Q: The target is the Co2+/Mg2+ efflux protein ApaG from Bacteroidota, possibly just one domain of it, and the binder is a nanobody.

Target sequence: MQALTTHGIRIGVESDFRPGQSFPHRSQYLHVYTIHIKNYNEYPVQLISRHWDITEGDGSKKVVDGPGVVGEQPLIEPEGFHSYSSFCVLAFPLGRMSGYYTMIRLDTGEAFNVDIPAFNLVVPDLLN

Starting nanobody: QVQLVESGGGLVRPGGSLRLSCAASGSISGLSIMGWYRQAPGKQRELVARIIDESNTDYADSVKGRFTISRDNAKNAVYLQMNSLKPEDTAVYYCNALVPGTKELDYWGQGTQVTVSS

Here is the predicted structure of the unmutated complex.
């Protein structure tokens, strides 16, 4: 699991390739990822929006911006946690995701960005 | 949390047609990817058809032109119209959903038997 801590918020990432939901002959490679968020601050925070940079194996890039995560803007109490899973469909057997969440600390209203650790999305059998 | 229930399987002669239905109980996002898989005796489960949205469908080569997947988001349902059925299509057909934001993410039905035989 890759992890980063920014402004007292720990973001951990796990990912896995799903051969049973992928169509390589149609250039569709499905990966599942799980995000783990831990708030180590003494104040509550709320996740407001997400930003993803997605790089395909040909070097092409896609950006995803949107409110919340999976239709939620979770409030995370001091020492609290939140996790969610989602998926990414790539056109190439190799890719990379990175990005950040925008959060607010609820005691002051101050907004800040929390880095998401970069991780590779790899079809395992193609690298052997 | 999410349960998928298939129906519409049965026994049919070669050249016949069947329509499979899969209904989801529980909350299911329109962002979910839904599909049909099948497993014949002694074989691995294989993808038959997948739908991300009405414009983004995909089919196994063996069923292309004969099978059609469709989706009704208001009813949380996905359908597989199977035409020109062959004995090679005999299998248990499973509904699958990838539902973002759930602990399981990946949901499977119990399966419905399709038998194509004279």
């Amino acid at each position: 699991m890759q992890a980063l801590t920014t402004h007292g918020i720990r973001i951990g990432v796990e990912s896995d390739f799903r051969p049973g939901q992928s169509f390589p002959h149609r250039s569709q490679y499905l990966h599942v990822y799980t995000i783990h968020i831990k708030n180590y601050n003494e104040y509550p925070v709320q996740l407001i929006s997400r930003h993803w940079d997605i790089t395909e194996g040909d070097g092409s890039k896609k950006v995803v911006d949107g409110p919340g995560v999976v239709g939620e803007q979770p409030l995370i109490e001091p020492e609290g946690f939140h996790s969610y899973s989602s998926f990414c469909v790539l056109a190439f057997p190799l890719g990379r995701m990175s990005g950040y969440y925008t959060m607010i600390r609820l005691d002051t209203g101050e907004a800040f960005n929390v880095d998401i650790p970069a991780f590779n999305l790899v079809v395992p059998d193609l690298l052997n | 949390q999410v349960q998928l229930v298939e129906s519409g399987g049965g026994l049919v002669r070669p050249g016949g047609s069947l329509r499979l239905s899969c209904a989801a109980s529980g909350s299911i996002s329109g962002l979910s990817i839904m599909g049909w898989y099948r497993q014949a005796p002694g074989k691995q489960r294989e993808l038959v058809a997948r739908i991300i949205d009405e414009s983004n469908t995909d089919y196994a080569d063996s069923v292309k032109g004969r099978f059609t997947i469709s989706r009704d988001n208001a009813k949380n349902a996905v359908y597989l119209q199977m035409n020109s059925l062959k004995p090679e299509d005999t299998a248990v057909y499973y509904c699958n959903a990838l539902v973002p934001g759930t602990k399981e993410l990946d949901y499977w039905g119990q399966g419905t038997q399709v038998t194509v035989s004279s």

How does this design sit on the target?

A: The prediction finds no convincing placement for it. All structures here are computed, and every effect on binding is a judgment from the modelled interface, not a measurement. Numbering runs sequentially along each chain rather than by an antibody scheme, and mutations are always in the nanobody.

Q: What do Pro100Met, Gly101Asn and Leu105Ala do in CDR3?

A: Predicted affinity decreases. The mutations remove a rigid proline and a flexible glycine and trim a leucine, but neither design docks reliably, so no contact explains the drop.

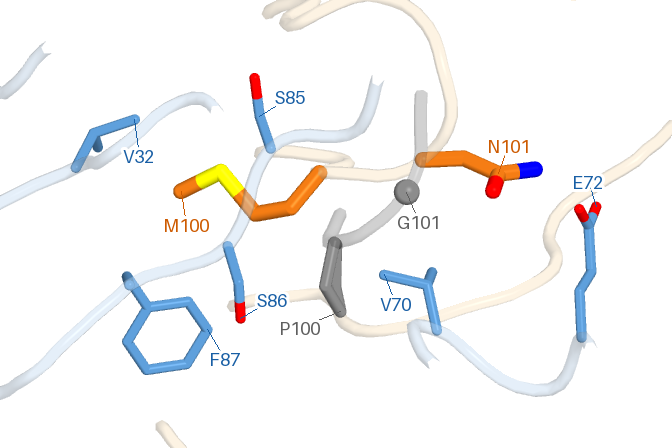
Pro100Met and Gly101Asn near target Ser85, Ser86 and Phe87, with old side chains gray, new ones orange and target residues blue. The close-ups each come from a single predicted structure, whose polar contacts are dashed; the text goes by what most predictions agree on, which may be fewer bonds.

Q: And Ile33Ser in CDR1 with Gly101Ile in CDR3?

A: This mutant is a poorer predicted binder than the start. One loop loses hydrophobic bulk and the other gains it, with the placement still unresolved.

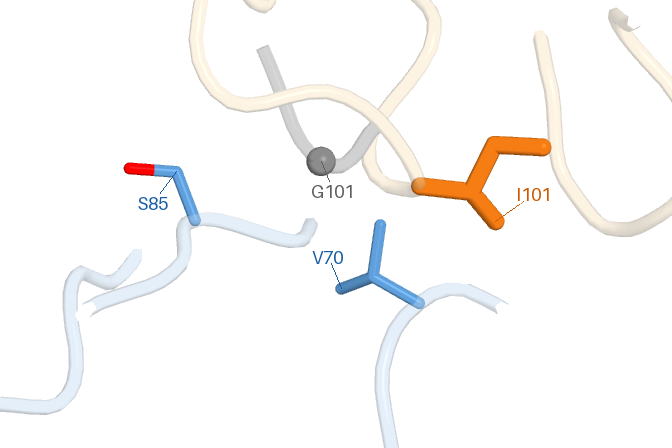
Gly101Ile with target Val70 and Ser85.

Q: What about Asp58Lys in CDR2, plus Leu105Phe and Asp106Gln in CDR3?

A: It underperforms in silico. The nanobody becomes more positive and gains an aromatic ring, but there is no dependable interface to interpret.

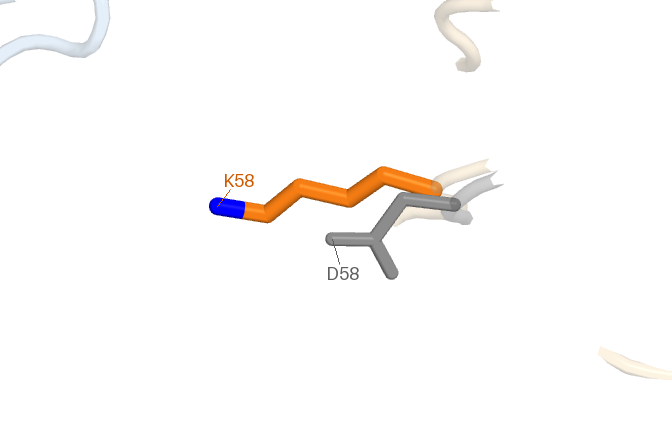
Asp58Lys, with the old binder laid onto the new pose and no target residue close enough to draw.

Q: How do Arg50Lys and Asp58Glu in CDR2 fare with Asp106Gly?

A: Predicted affinity decreases relative to the start. The CDR2 swaps preserve charge, while Gly106 removes a carboxylate. The docking remains too uncertain to show which matters.

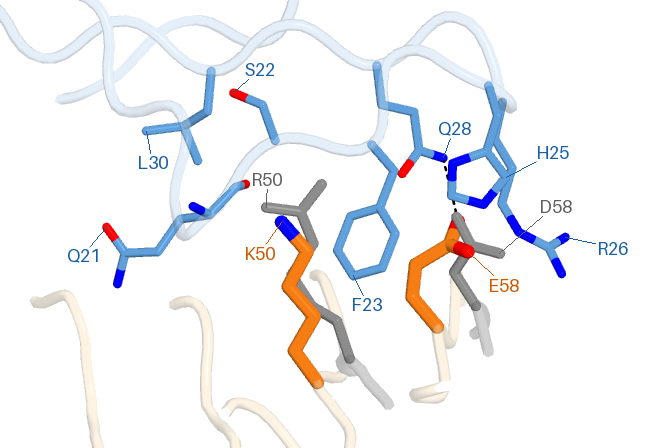
Arg50Lys and Asp58Glu near target Gln21, Phe23, Arg26 and Gln28.

Q: What comes of Leu98Ile and Asp106Asn in CDR3?

A: The pair makes a poorer predicted binder. Moving a side-chain branch and neutralizing an acid leave the nanobody unsettled, so the starting design remains the current lead.

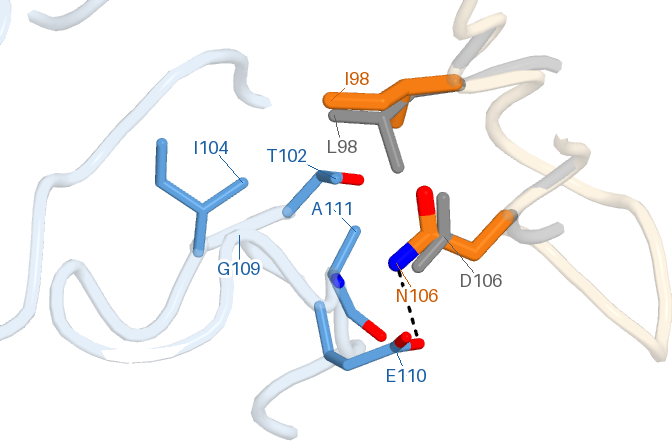
Leu98Ile and Asp106Asn, with the old binder laid onto the new pose, near target Thr102, Ile104 and Glu110.

Q: And Glu54Ala in CDR2 with Val99Ile in CDR3?

A: This mutant outperforms the start in silico and becomes the current lead. The nanobody now has a defined placement, yet neither new residue holds a steady contact with the target. Removing a charge or enlarging a branched side chain may help indirectly, perhaps through loop shape.

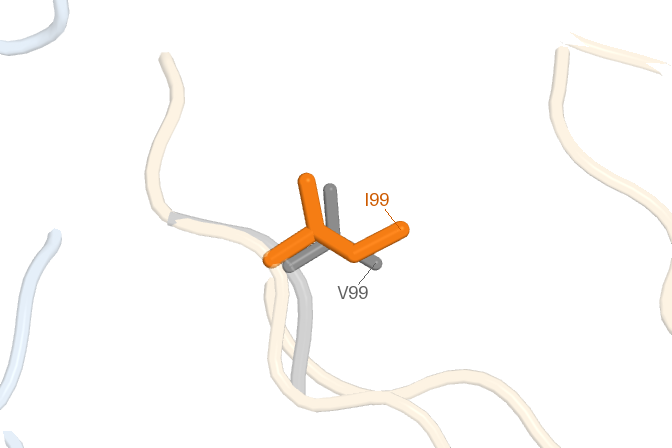
Val99Ile, with no target residue close enough to draw.

Q: What happens with Leu31Ser and Met34Val in CDR1, plus Gly101Ser?

A: Predicted affinity increases greatly, and all three mutations are carried forward in the current lead. Their own contacts hardly change: position 31 still grazes target Phe87, position 34 makes no steady contact, and Ser101 keeps the backbone-to-backbone hydrogen bond that glycine makes with target Ser85.

The differences lie elsewhere. Nanobody Ile52, Asp58 and Leu105 gain packing against target Gln28, Arg26 and Ser86, respectively, while nanobody Tyr37 and Leu47 let go of target Gly20 and Gln21. The loops may be seating better, though no single mutation can be credited.

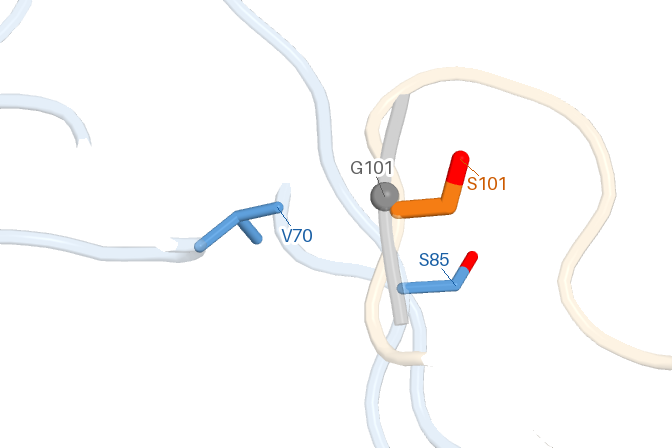
Gly101Ser with target Val70 and Ser85.

Q: What about Leu98Gly, Pro100Gly and Ser101Tyr, all in CDR3?

A: It is a much poorer predicted binder, and it docks differently. In the current lead, Leu98 rests against target Gln21, Leu30 and Phe87, and Pro100 against target Ser86 and Phe87. Neither glycine keeps a steady contact. Tyr101 hydrogen-bonds to target Gln28 and lies against Val89, in place of the backbone bond to Ser85. That apparently cannot make up for the lost nonpolar packing and loop stiffness.

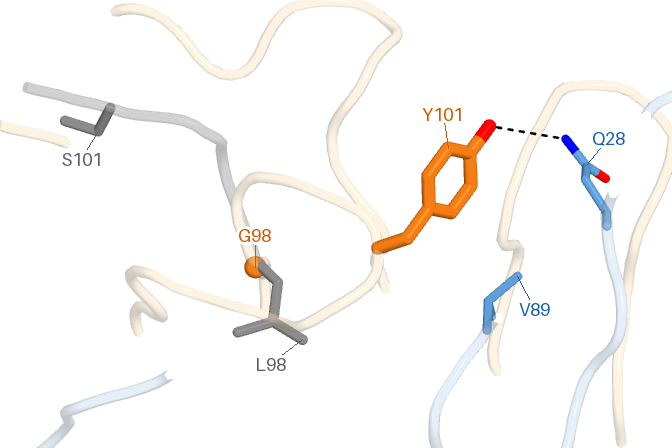
Ser101Tyr and Leu98Gly, with the old binder laid onto the new pose, near target Gln28 and Val89.

Q: How do Asp58Tyr and Tyr59Glu in CDR2 compare?

A: Predicted affinity decreases sharply. Asp58 forms a salt bridge with target Arg26 and a hydrogen bond with target Gln28. Tyr58 leans on target Phe23 and Arg26 but makes neither polar link, and nanobody Ile52 loses Gln28 too. Glu59 preserves that position's backbone hydrogen bond to Arg26, so the missing carboxylate at 58 is the likelier cause.

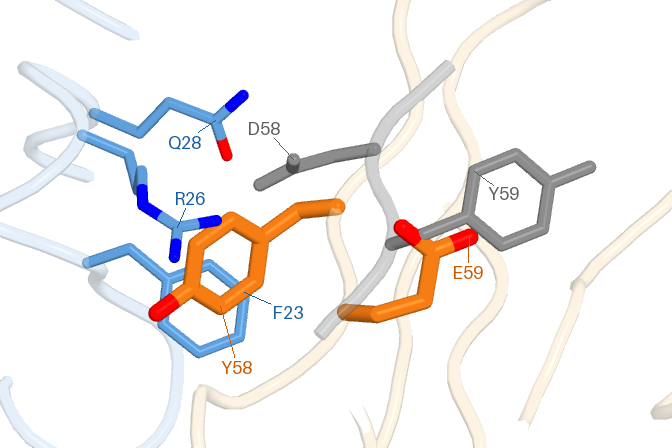
Asp58Tyr and Tyr59Glu with target Phe23, Arg26 and Gln28.

Q: And Ile33Asn in CDR1 with Arg50Ser and Tyr59Glu in CDR2?

A: This mutant underperforms the current lead in silico. Arg50 hydrogen-bonds to target Gln28 and the backbone of target Gln21, whereas the short serine retains only the packing on Phe23. Asn33 keeps isoleucine's contact with target Phe87 and adds Leu30, but Glu59 loses the backbone bond to Arg26.

Framework Asp61 also loses its salt bridge to target Arg26, and nanobody Ile52 and Leu105 lose packing. New contacts from nanobody Tyr37, Leu47 and Asp58 seemingly do not offset the thinner polar network.

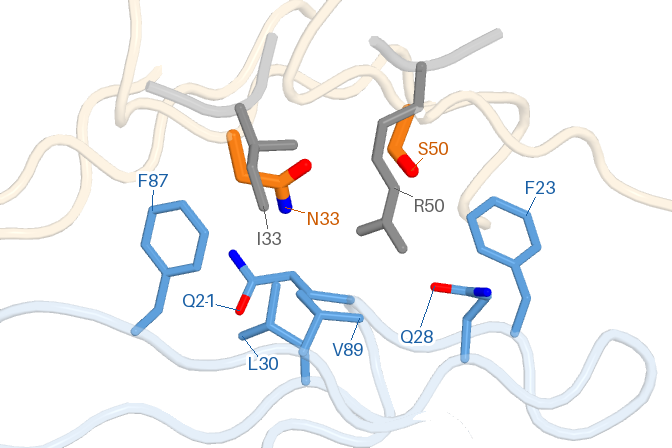
Arg50Ser and Ile33Asn near target Gln21, Phe23, Gln28, Leu30 and Phe87.

Q: What do Gly30Ser and Ser31Leu in CDR1 do alongside Glu104Arg in CDR3?

A: They give a far poorer predicted binder. Positions 30 and 104 make no steady contact before or after, and 31 still only brushes target Phe87. Yet nanobody Ile52, Tyr59 and Leu105 lose their links to target Gln28, Arg26 and Phe87, respectively, while Asp58 picks up target Phe23. This suggests an indirect shift in how the loops sit.

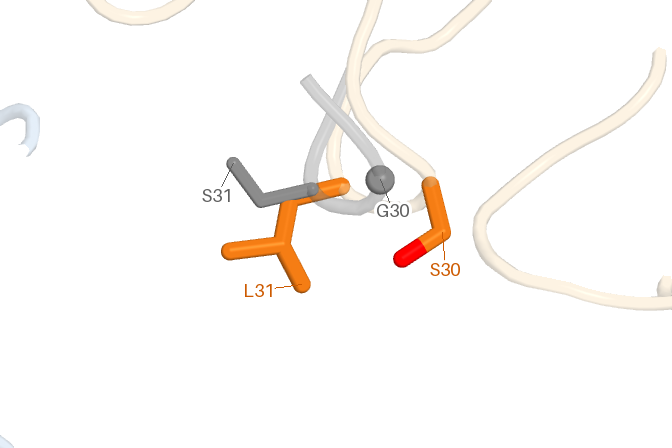
Ser31Leu and Gly30Ser, with no target residue close enough to draw.

Q: What about Ser31Leu with Leu98Val and Pro100Ile?

A: Predicted affinity decreases steeply, and the nanobody no longer docks reliably. Valine may be too short to reach target Leu30 and Phe87 as Leu98 does, and isoleucine lacks the ring that Pro100 sets against target Ser86 and Phe87. Restoring Leu31 could also contribute.

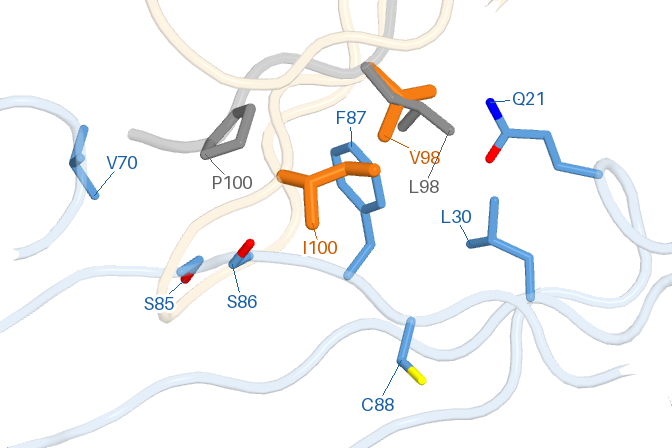
Pro100Ile and Leu98Val, laid onto the earlier design's pose, near target Gln21, Leu30, Ser86 and Phe87.

Q: How do Ile99Leu, Pro100Lys and Asp106Leu fare in CDR3?

A: The mutant underperforms badly in silico, with no trustworthy placement. Ile99 only skims target Phe87, so the other mutations look more disruptive. Lysine puts a flexible, charged chain where proline meets that ring. Leucine cannot reproduce the salt bridge from Asp106 to target Arg18 or its hydrogen bond to target Gln21.

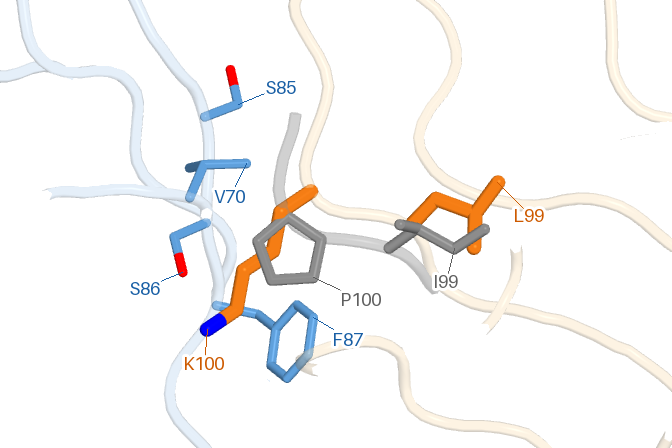
Pro100Lys and Ile99Leu near target Ser85, Ser86 and Phe87.

Q: And Ser32Gly in CDR1, together with Asp58Glu and Leu98Val?

A: It is a much poorer predicted binder, without a settled position. Ser32 has only a glancing contact with target Phe87, though glycine could loosen the loop. Glu58 keeps the charge but may overshoot target Arg26 and Gln28, and Val98 shortens a packing side chain. These effects cannot be separated.

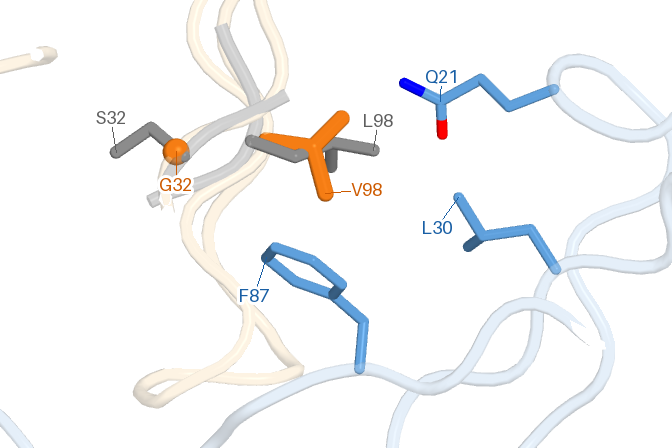
Leu98Val and Ser32Gly, laid onto the earlier design's pose, near target Gln21, Leu30 and Phe87.

Q: What follows from Asp58Leu and Asp106Ala?

A: Predicted affinity decreases by a wide margin, and the docking becomes uncertain. Both aspartates pair with target arginines and hydrogen-bond to target glutamines: Asp58 with Arg26 and Gln28, Asp106 with Arg18 and Gln21. Nonpolar replacements can do neither, which plausibly explains the loss.

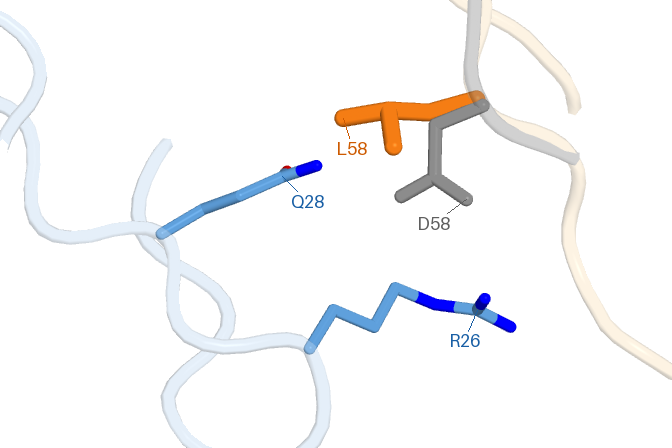
Asp58Leu, laid onto the earlier design's pose, with target Arg26 and Gln28.

Q: Which design comes out best overall?

A: The one carrying Leu31Ser, Met34Val, Glu54Ala, Val99Ile and Gly101Ser. It is a far better predicted binder than the start, although confidence in its interface is only moderate.

Final nanobody: QVQLVESGGGLVRPGGSLRLSCAASGSISGSSIVGWYRQAPGKQRELVARIIDASNTDYADSVKGRFTISRDNAKNAVYLQMNSLKPEDTAVYYCNALIPSTKELDYWGQGTQVTVSS

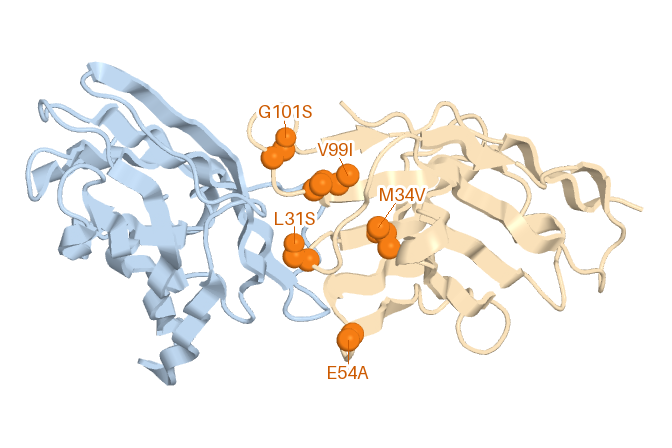
The final complex, with the target pale blue, the binder pale orange and side chains that differ from the start as orange spheres.

Q: What does this target want from a binder?

A: The predictions favor nonpolar packing on the target's strands around Leu30 and Phe87, supplied by nanobody Ile33, Leu98, Pro100 and Leu105, with the backbone at 101 bonded to target Ser85. On the target's neighboring loop, they favor acids facing the arginines: nanobody Asp58 and Asp61 for Arg26, and Asp106 for Arg18. A long hydrogen-bond donor at nanobody position 50 links target Gln21 and Gln28.

They disfavor shrinking Leu98 or replacing Pro100, Arg50, Asp58 or Asp106, and lean toward serine over leucine at 31. Because the mutations come in groups, each of these preferences is an inference. The predicted gains come from positions with little side-chain contact, so the residues supporting the loops deserve attention alongside those touching the target.